Changing an antibody Fv against a bacterial DUF2442 protein

A tryptophan, set in a helix among leucines and a proline, marks this site on a bacterial DUF2442 domain-containing protein. Nearby strands carry several acidic side chains. All structures here, and every gain, loss or tie in binding, are computed estimates rather than measurements.

Target: MLRGQLPTSALAKSVAFDDSMMHVTLIDGRVISVPILWFPLLRDATSEQRKKYEIGGGGISLHWEDIDEDISVAGLMAGADMNSL

Starting Fv: VH: DVQLQESGPSLVKPSQTLSLTCSVTGDSITSFRWSWIRKFPGNRLEYMGYVSFKGSTYYNPSLKSRISITRDTSKNQYYLDLNSVTTEDTATYYCANYNLDYWGQGTLVTVSA VL: DIVLTQSPATLSVTPGNSVSLSCRASQSIRDYLHWYQQKSHESPRLLIKAASFLASGIPSRFSGSGSGTDFTLSINSVETEDFGMYFCQQRKSKTRTFGGGTKLEIK

Structure prediction before any mutation:
């Protein structure tokens, strides 16, 4: 945890994808980058499906209704070092 | 830490409405999707449906004419109503998040005359 | 509906031995399969996500494999706390369905 950081800043502003990674930009300017294959439903989604997300709770969650995926932003922060397929 | 707790009557008469409450602590119910699941005698599990972070619902087609899932965001609670119950609706009822990795303790509801 | 068939219905094992539990889907569900444990008087506990990923806090003696229609949960060196019910659950469709369960009991 960075010196002086307050825990209230982990709120998503936007999501972008490249070939292998999902990049979640936070309201405070930080970017969380995680492998797409950690999320099988996103891994198997089309580019158009990946773009159709909604931000919930003022930034605490991400939702892809068309592919049935919900992601916790706090969970991304906590699991940034963990591997999954 | 997310915690879920079911509450409601343990006995319901046939033809009545079974009504349960799930109280959620540790997260706002407006941030995620929330589910109801039941386990029958004999260990069969059935997914009943969910309410979304925006308040829309999905219901198992086998229950669609009888089920309603609603919420009260000010109390951080969501609810199950199952109409016109029979003894075949006797089960342990669970609330859980959509990903089914946080479950309540479960509440047994017996439907009996 | 996607039907999940678990076998065997009951599996008796001496602690220290290893076991494998089967779940078969009526149609391909790719790797969209989860495994749960439920002990007496407890809620279901997630063990394995997406066929093969160990859930947080689950001992490494648990593992999962398979894709498509055939899936296996393996428990290496069963411990006494492992006895109970095991369920598979598919997430391919919105109407999630569960297998009928395998009871793991002491031999």
């Amino acid at each position: 945890m960075l010196r002086g950081q307050l825990p209230t800043s982990a709120l998503a502003k936007s999501v972008a994808f490249d070939d292998s990674m999902m990049h979640v930009t936070l309201i405070d300017g930080r970017v969380i980058s995680v492998p797409i294959l950690w999320f099988p439903l996103l891994r198997d989604a089309t580019s158009e499906q990946r773009k159709k997300y909604e931000i919930g709770g003022g930034g605490i969650s991400l939702h892809w209704e068309d592919i049935d995926e919900d992601i916790s932003v706090a969970g991304l922060m906590a699991g940034a070092d963990m591997n999954s397929l | 830490d997310v915690q879920l707790q079911e509450s409601g009557p343990s006995l319901v008469k046939p033809s009545q409405t079974l009504s349960l409450t799930c109280s959620v602590t540790g997260d706002s119910i407006t941030s995620f999707r929330w589910s109801w699941i039941r386990k029958f005698p004999g260990n069969r599990l059935e997914y009943m449906g969910y309410v979304s972070f925006k308040g829309s619902t999905y219901y198992n087609p086998s229950l669609k004419s009888r089920i309603s899932i609603t919420r009260d965001t000010s109390k951080n609670q969501y609810y199950l109503d199952l109409n016109s119950v029979t003894t075949e609706d006797t089960a342990t009822y669970y609330c859980a998040n959509y990903n089914l990795d946080y479950w309540g303790q479960g509440t047994l509801v017996t439907v009996s005359a | 509906d996607i039907v999940l068939t678990q076998s065997p219905a009951t599996l008796s094992v001496t602690p220290g031995n290893s076991v494998s539990l089967s779940c078969r889907a009526s149609q391909s569900i790719r790797d969209y399969l989860h495994w749960y444990q439920q002990k007496s008087h407890e809620s279901p506990r997630l063990l394995i996500k997406a066929a093969s990923f160990l859930a947080s806090g689950i001992p490494s003696r648990f593992s999962g494999s398979g894709s498509g229609t055939d899936f296996t949960l393996s428990i290496n060196s069963v411990e006494t706390e492992d006895f109970g019910m095991y369920f598979c659950q598919q997430r391919k469709s919105k109407t999630r369905t569960f297998g009928g369960g395998t009871k793991l009991e002491i031999k």

Numbering is sequential along each chain. Antibody residues are labelled heavy or light, and unlabelled residues belong to the target. Each mutant is compared with the parent, the best design so far.

Mutant 1. Light Asp31 forms a salt bridge with Arg43 but lies near the like-charged Asp44, while light Phe53 rests on Ser84 and Leu85. What does light p.Asp31Leu + p.Phe53Met do? Prediction: Affinity decreases. The leucine only grazes Arg43, the methionine lies against Pro40, and heavy Arg33 and light Lys94 lose some contact with Asp68. Losing the salt bridge may contribute.

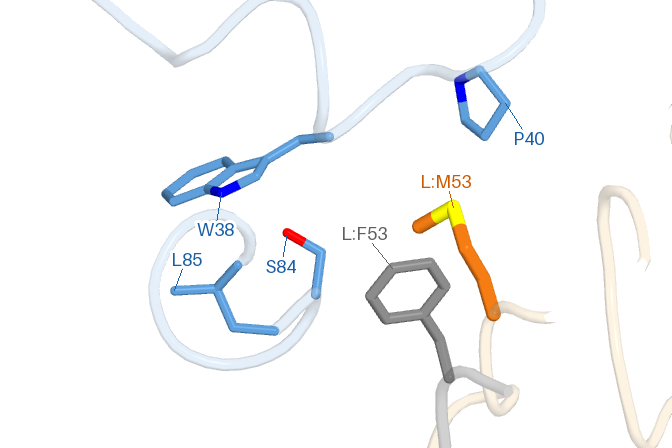
Light p.Phe53Met near Trp38, Pro40, Ser84 and Leu85, with the old side chain gray, the new one orange and target residues blue. Only one of the repeated predictions is pictured each time, with dashes for its possible hydrogen bonds; the discussion ignores those that don't recur across predictions.

Mutant 2. Light Arg30 pairs with Asp44, close to the positive Arg43. How does light p.Arg30Tyr + p.Phe53Gln fare, which also replaces the ring on Ser84 and Leu85? Prediction: Binding is about unchanged, and the parent stays. The tyrosine finds no steady partner, and the glutamine brushes Leu37, Trp38, Pro40 and Met82. Relief of repulsion from Arg43 may offset the lost bridge.

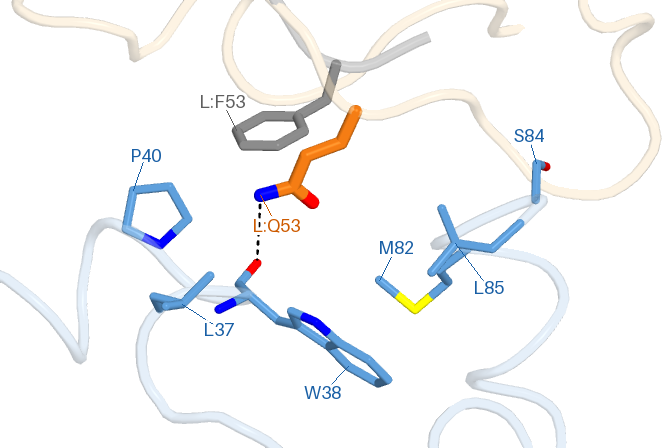
Light p.Phe53Gln with Leu37, Trp38, Pro40, Met82, Ser84 and Leu85.

Mutant 3. Heavy Asp27 in CDR-H1 and heavy Asp101 in CDR-H3 have no steady target contact. What follows from heavy p.Asp27Tyr + p.Asp101Phe? Prediction: The pair strengthens binding and is carried forward. The pose shifts, with heavy Tyr27 hydrogen-bonding to Ser72 and heavy Phe101 lying against Asn83. The added contacts could help, as could shedding two negative charges near an acidic surface.

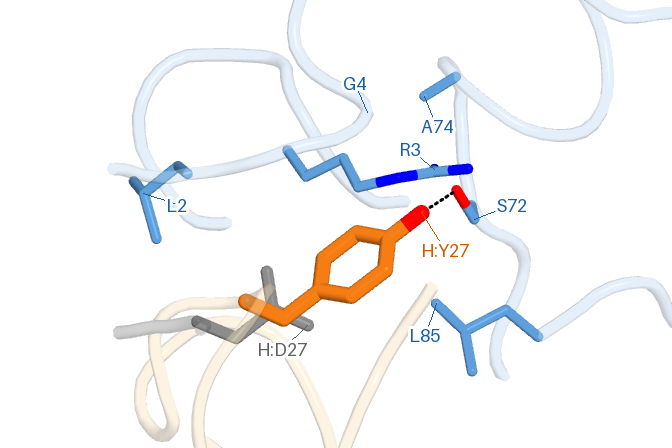
Heavy p.Asp27Tyr with Ser72, Ala74 and Leu85.

Mutant 4. Heavy Tyr98 leans on Asp68, and light Arg91 hydrogen-bonds to that residue's backbone. How does heavy p.Tyr98Arg + light p.Arg91Tyr compare? Prediction: Affinity increases, making this the parent. In a shifted pose, heavy Arg98 forms a salt bridge with Asp68, light Tyr91 meets Leu41, and light Tyr32 regains contact with Pro40. The exchange seems to match charge to acid and ring to hydrophobe, though neither change is tested alone.

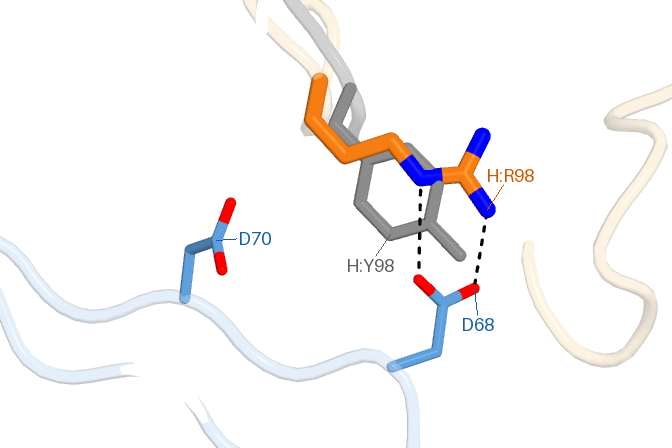
Heavy p.Tyr98Arg with Asp68 and Asp70.

Mutant 5. Light Asp31 touches Pro40 and pairs with Arg43, while light Tyr32 covers Pro40 and Leu41 and hydrogen-bonds to Asp44. What is the effect of light p.Asp31Glu + p.Tyr32Glu? Prediction: The combination is unfavorable. Light Glu31 keeps the bridge but leaves Pro40. Light Glu32 keeps the packing but replaces the hydrogen bond with a negative charge beside Asp44, a likely source of repulsion.

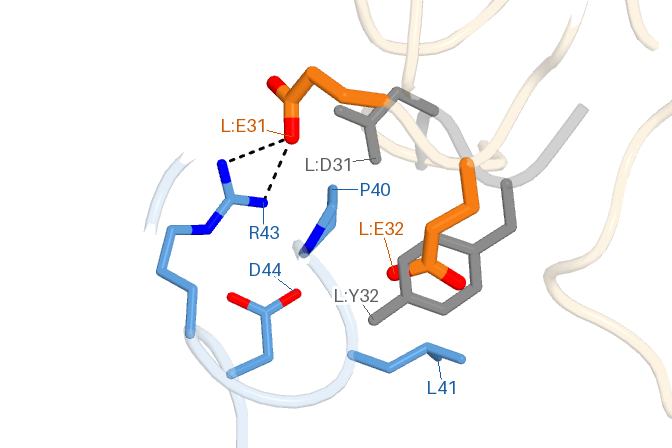
Light p.Asp31Glu + p.Tyr32Glu with Pro40, Leu41, Arg43 and Asp44.

Mutant 6. Heavy Lys54 in CDR-H2 forms a salt bridge with Glu54, and light Tyr32 contacts Pro40, Leu41 and Asp44. What happens with heavy p.Lys54Tyr + light p.Tyr32Met? Prediction: Binding weakens. The new tyrosine hydrogen-bonds to Glu54, and the methionine retains only Pro40 and Leu41. Heavy Ser31 also loses its backbone bond to His63. These polar losses may add up.

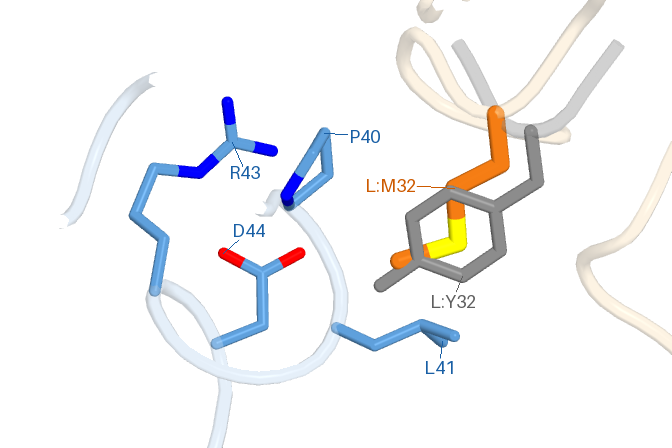
Light p.Tyr32Met with Pro40, Leu41, Arg43 and Asp44.

Mutant 7. Heavy Arg98 pairs with Asp68, and light Lys49, in the framework, with Asp81. Where does heavy p.Arg98Trp + light p.Lys49Asp leave binding? Prediction: Affinity falls. The tryptophan bonds to the Asp70 backbone and spreads over Asp70, Ser72 and Leu85, while the aspartate skims Met82 and Asn83. Broader packing apparently cannot replace the two bridges, even though light Lys94 picks up Asp68.

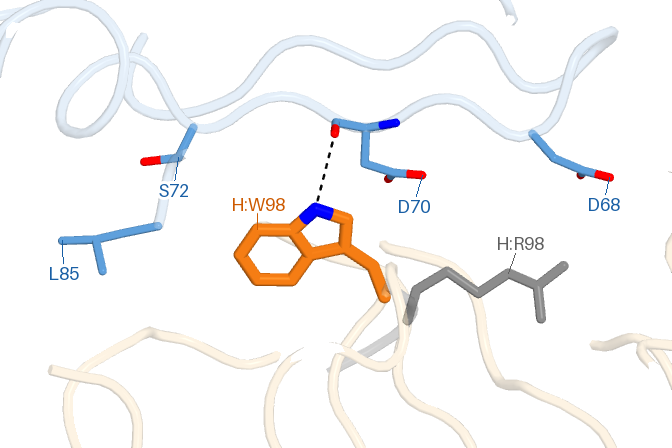
Heavy p.Arg98Trp with Asp68, Asp70, Ser72 and Leu85.

Mutant 8. Heavy Arg33 bridges both Asp68 and Asp70, and heavy Lys54 pairs with Glu54. What does heavy p.Arg33Asn + p.Lys54Phe bring? Prediction: These changes weaken binding. The asparagine hydrogen-bonds to Asp70, and the phenylalanine rests on Glu54. Removing two positive charges from this acidic face probably outweighs new polar contacts elsewhere with Glu65 and Asp68.

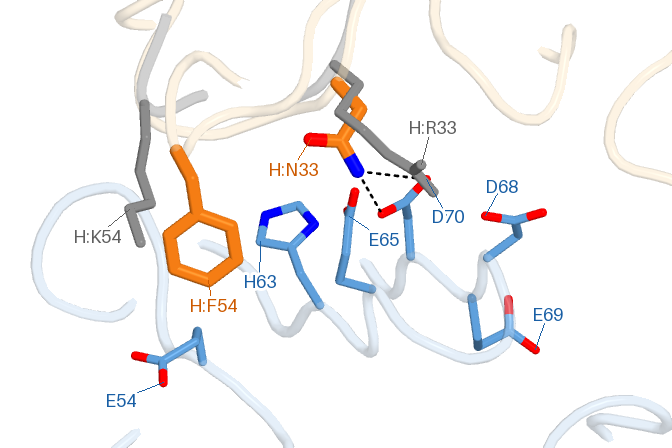
Heavy p.Arg33Asn + p.Lys54Phe with Glu54, Glu65, Asp68 and Asp70.

Mutant 9. Heavy Phe32 sits on Ile60, Ser61 and Ser72, and light Tyr32 on Pro40 and Leu41, bonded to Asp44. How does heavy p.Phe32Met + light p.Tyr32Val turn out? Prediction: The effect is roughly neutral, so the parent is retained. The methionine contacts Asp70 and Ser72, the valine keeps only Pro40, and light Phe53 gains Trp38. The contacts do not clearly explain the tolerance, but neither replaced ring appears indispensable.

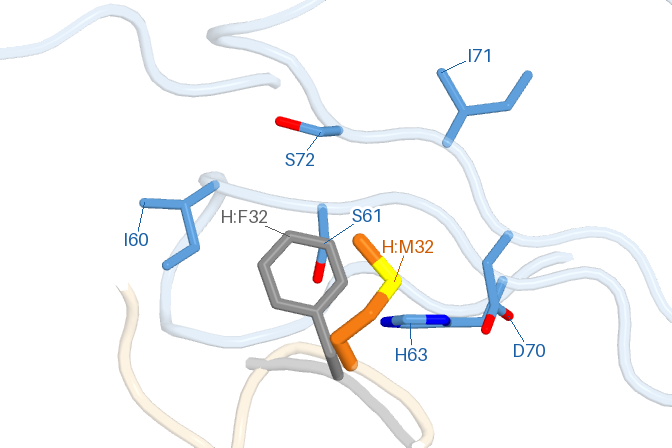
Heavy p.Phe32Met with Ile60, Ser61, Asp70 and Ser72.

Mutant 10. Heavy Phe53 in CDR-H2 lies across Glu54, Gly56 and His63. What does heavy p.Phe53Ser do? Prediction: This single change is favorable and joins the parent. The serine makes no steady contact, but the pose shifts: heavy Arg33 reaches His63 and light Phe53 settles on Leu37 and Trp38, while heavy Ser31 loses its bond to His63. The bulky ring may have been obstructing a better overall fit.

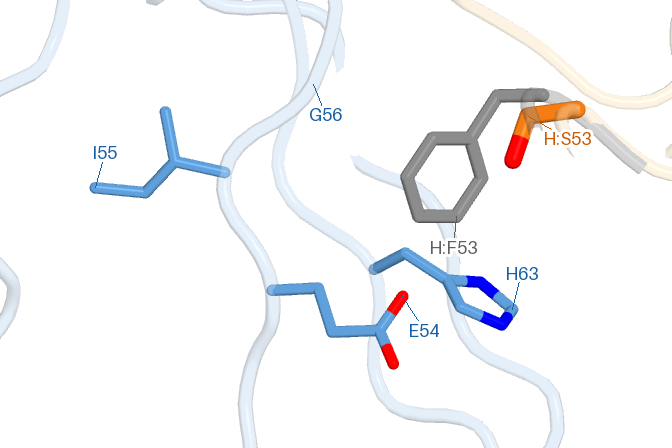
Heavy p.Phe53Ser with Glu54, Gly56 and His63.

Mutant 11. Heavy Arg33 touches His63 and bridges Asp68 and Asp70, while heavy Arg98 also pairs with Asp68. What results from heavy p.Arg33Lys + p.Arg98Tyr? Prediction: Affinity drops sharply. The lysine bridges Glu65 and Asp68 and merely packs against Asp70, and the tyrosine hydrogen-bonds to Asp68. Heavy Tyr27 and heavy Phe32 both leave Ile60. The arginines' broad, charged tips may help hold the surrounding interface in place.

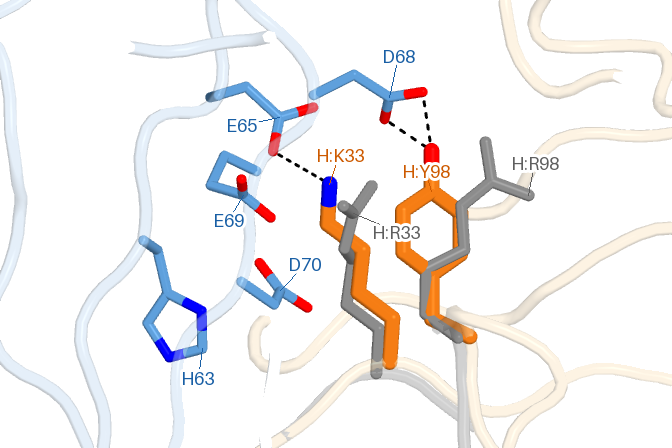
Heavy p.Arg33Lys + p.Arg98Tyr with His63, Glu65, Asp68 and Asp70.

Mutant 12. Heavy Arg98 and light Asp31 form salt bridges with Asp68 and Arg43, respectively. How does heavy p.Arg98Asn + light p.Asp31Lys perform? Prediction: Binding is weaker. The short asparagine hardly reaches Asp68 or Asp70, and the lysine keeps only the aspartate's contact with Pro40. Either missing bridge could be responsible.

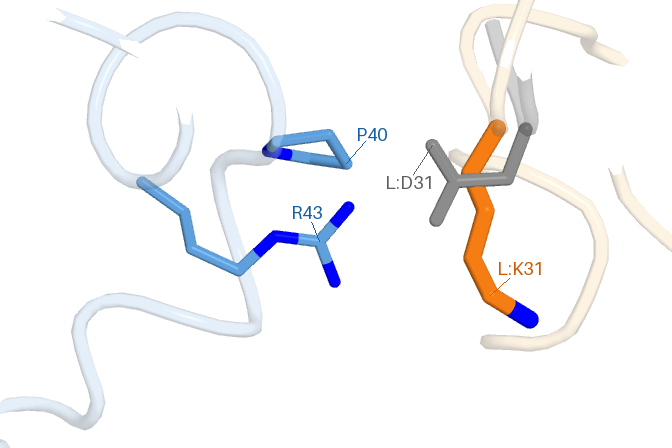
Light p.Asp31Lys with Pro40 and Arg43.

Mutant 13. Heavy Phe32 covers Ile60, Ser61 and Ser72, and light Asp31 contacts Pro40 and Arg43. What comes of heavy p.Phe32Gly + light p.Asp31Leu? Prediction: The result is unfavorable. The glycine scarcely contacts Ser61 and Asp70, heavy Ser31 loses its backbone bond to Ser61, and the leucine holds Pro40 without the bridge. Unlike methionine, glycine offers no side chain for packing, which may compound the lost charge pair.

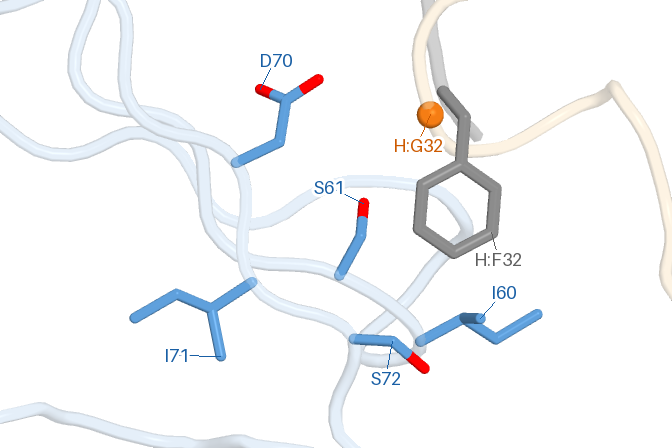
Heavy p.Phe32Gly with Ile60, Ser61, Asp70 and Ser72.

Mutant 14. Light Phe53 now rests on Leu37, Trp38 and Met82, and light Arg96 in CDR-L3 pairs with Asp68. What is expected of light p.Phe53Ile + p.Arg96Gly? Prediction: Affinity decreases. The isoleucine just brushes Trp38, and the glycine has no steady partner. Reduced hydrophobic packing and one fewer charge at Asp68 are both plausible causes.

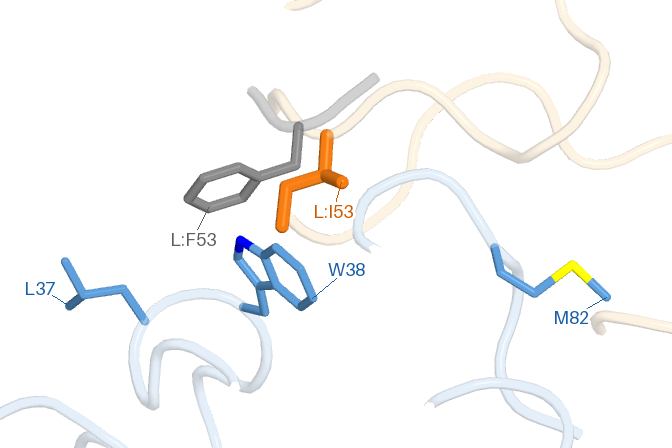
Light p.Phe53Ile with Leu37, Trp38 and Met82.

Mutant 15. Light Arg30 packs and pairs with Asp44, and light Ala50 touches Pro40. What does light p.Arg30Lys + p.Ala50Asp do? Prediction: There is little difference, and the parent stands. The lysine preserves the bridge and the aspartate still touches Pro40, perhaps explaining the tie, although light Phe53 slips off Leu37 and Trp38.

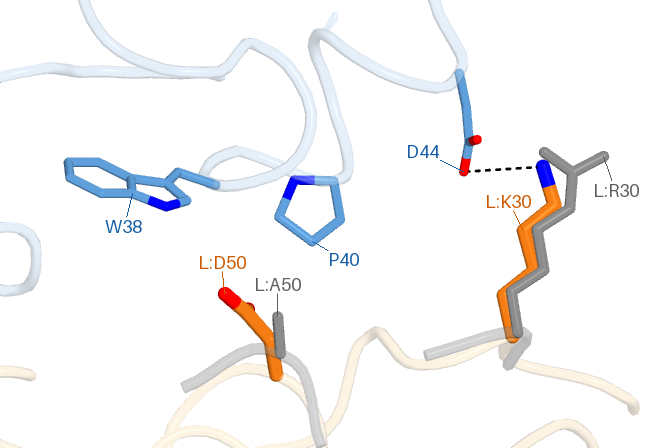
Light p.Arg30Lys + p.Ala50Asp with Trp38, Pro40 and Asp44.

Mutant 16. Light Tyr32 contacts Pro40, Leu41 and Asp44, and light Phe53 contacts Leu37, Trp38 and Met82. How does light p.Tyr32Asp + p.Phe53Leu compare? Prediction: The pair weakens binding greatly. In a shifted pose, the aspartate bridges Arg43 but sits near Asp44, the leucine has no steady contact, and CDR-H1 loses its packing on Ile60 and its backbone bond to Ser61. Repulsion and lost packing on the helix may together unseat both chains.

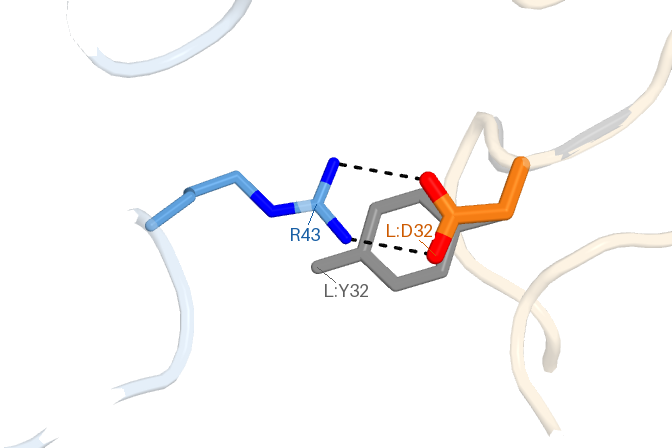
Light p.Tyr32Asp with Arg43, the old binder overlaid on the new pose.

Mutant 17. Heavy Lys54 pairs with Glu54, while light Leu54 only grazes Met82. What follows from heavy p.Lys54His + light p.Leu54Ile? Prediction: Affinity stays about level, and the parent is kept. The histidine both hydrogen-bonds to and packs against Glu54, possibly making up for the bridge. The isoleucine remains peripheral, brushing Asn83.

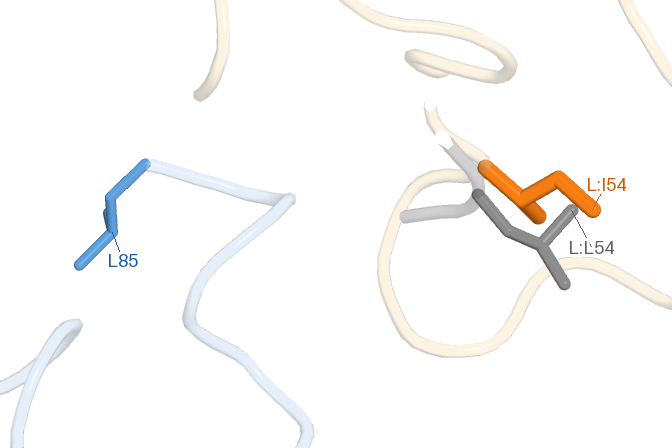
Light p.Leu54Ile with Leu85.

The best design overall is mutant 10, carrying heavy p.Asp27Tyr + p.Phe53Ser + p.Tyr98Arg + p.Asp101Phe + light p.Arg91Tyr. It is predicted to bind far more strongly than the starting Fv, with a confidently modelled interface.

Final Fv: VH: DVQLQESGPSLVKPSQTLSLTCSVTGYSITSFRWSWIRKFPGNRLEYMGYVSSKGSTYYNPSLKSRISITRDTSKNQYYLDLNSVTTEDTATYYCANRNLFYWGQGTLVTVSA VL: DIVLTQSPATLSVTPGNSVSLSCRASQSIRDYLHWYQQKSHESPRLLIKAASFLASGIPSRFSGSGSGTDFTLSINSVETEDFGMYFCQQYKSKTRTFGGGTKLEIK

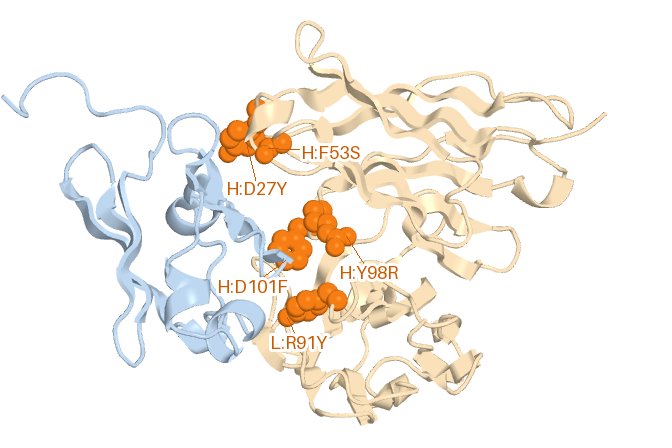
The final complex, with the target pale blue, the binder pale orange and side chains that differ from the start as orange spheres.

What does this target want from a binder? The predictions favor positive charge around Asp68 and Asp70, supplied by heavy Arg33, heavy Arg98 and light Arg96. They also favor an aspartate at light 31 facing Arg43, and lysine or histidine at heavy 54 facing Glu54. Every mutant replacing one of those arginines or that aspartate has lower predicted affinity, though each carries two changes, so individual contributions remain uncertain.

Packing comes from light Tyr32, light Phe53 and light Tyr91 on the helical patch of Leu37, Trp38, Pro40 and Leu41, and from heavy Tyr27 and heavy Phe32 on Ile60. Aromatic rings suit these places, although valine at light 32 and methionine at heavy 32 are tolerated together. Light 30 appears permissive.

The predictions favor a small serine over phenylalanine at heavy 53, the only change tested alone. They argue against acids at light 32 beside Asp44, glycine at heavy 32, and trading the salt bridges on the acidic strands for aromatic packing.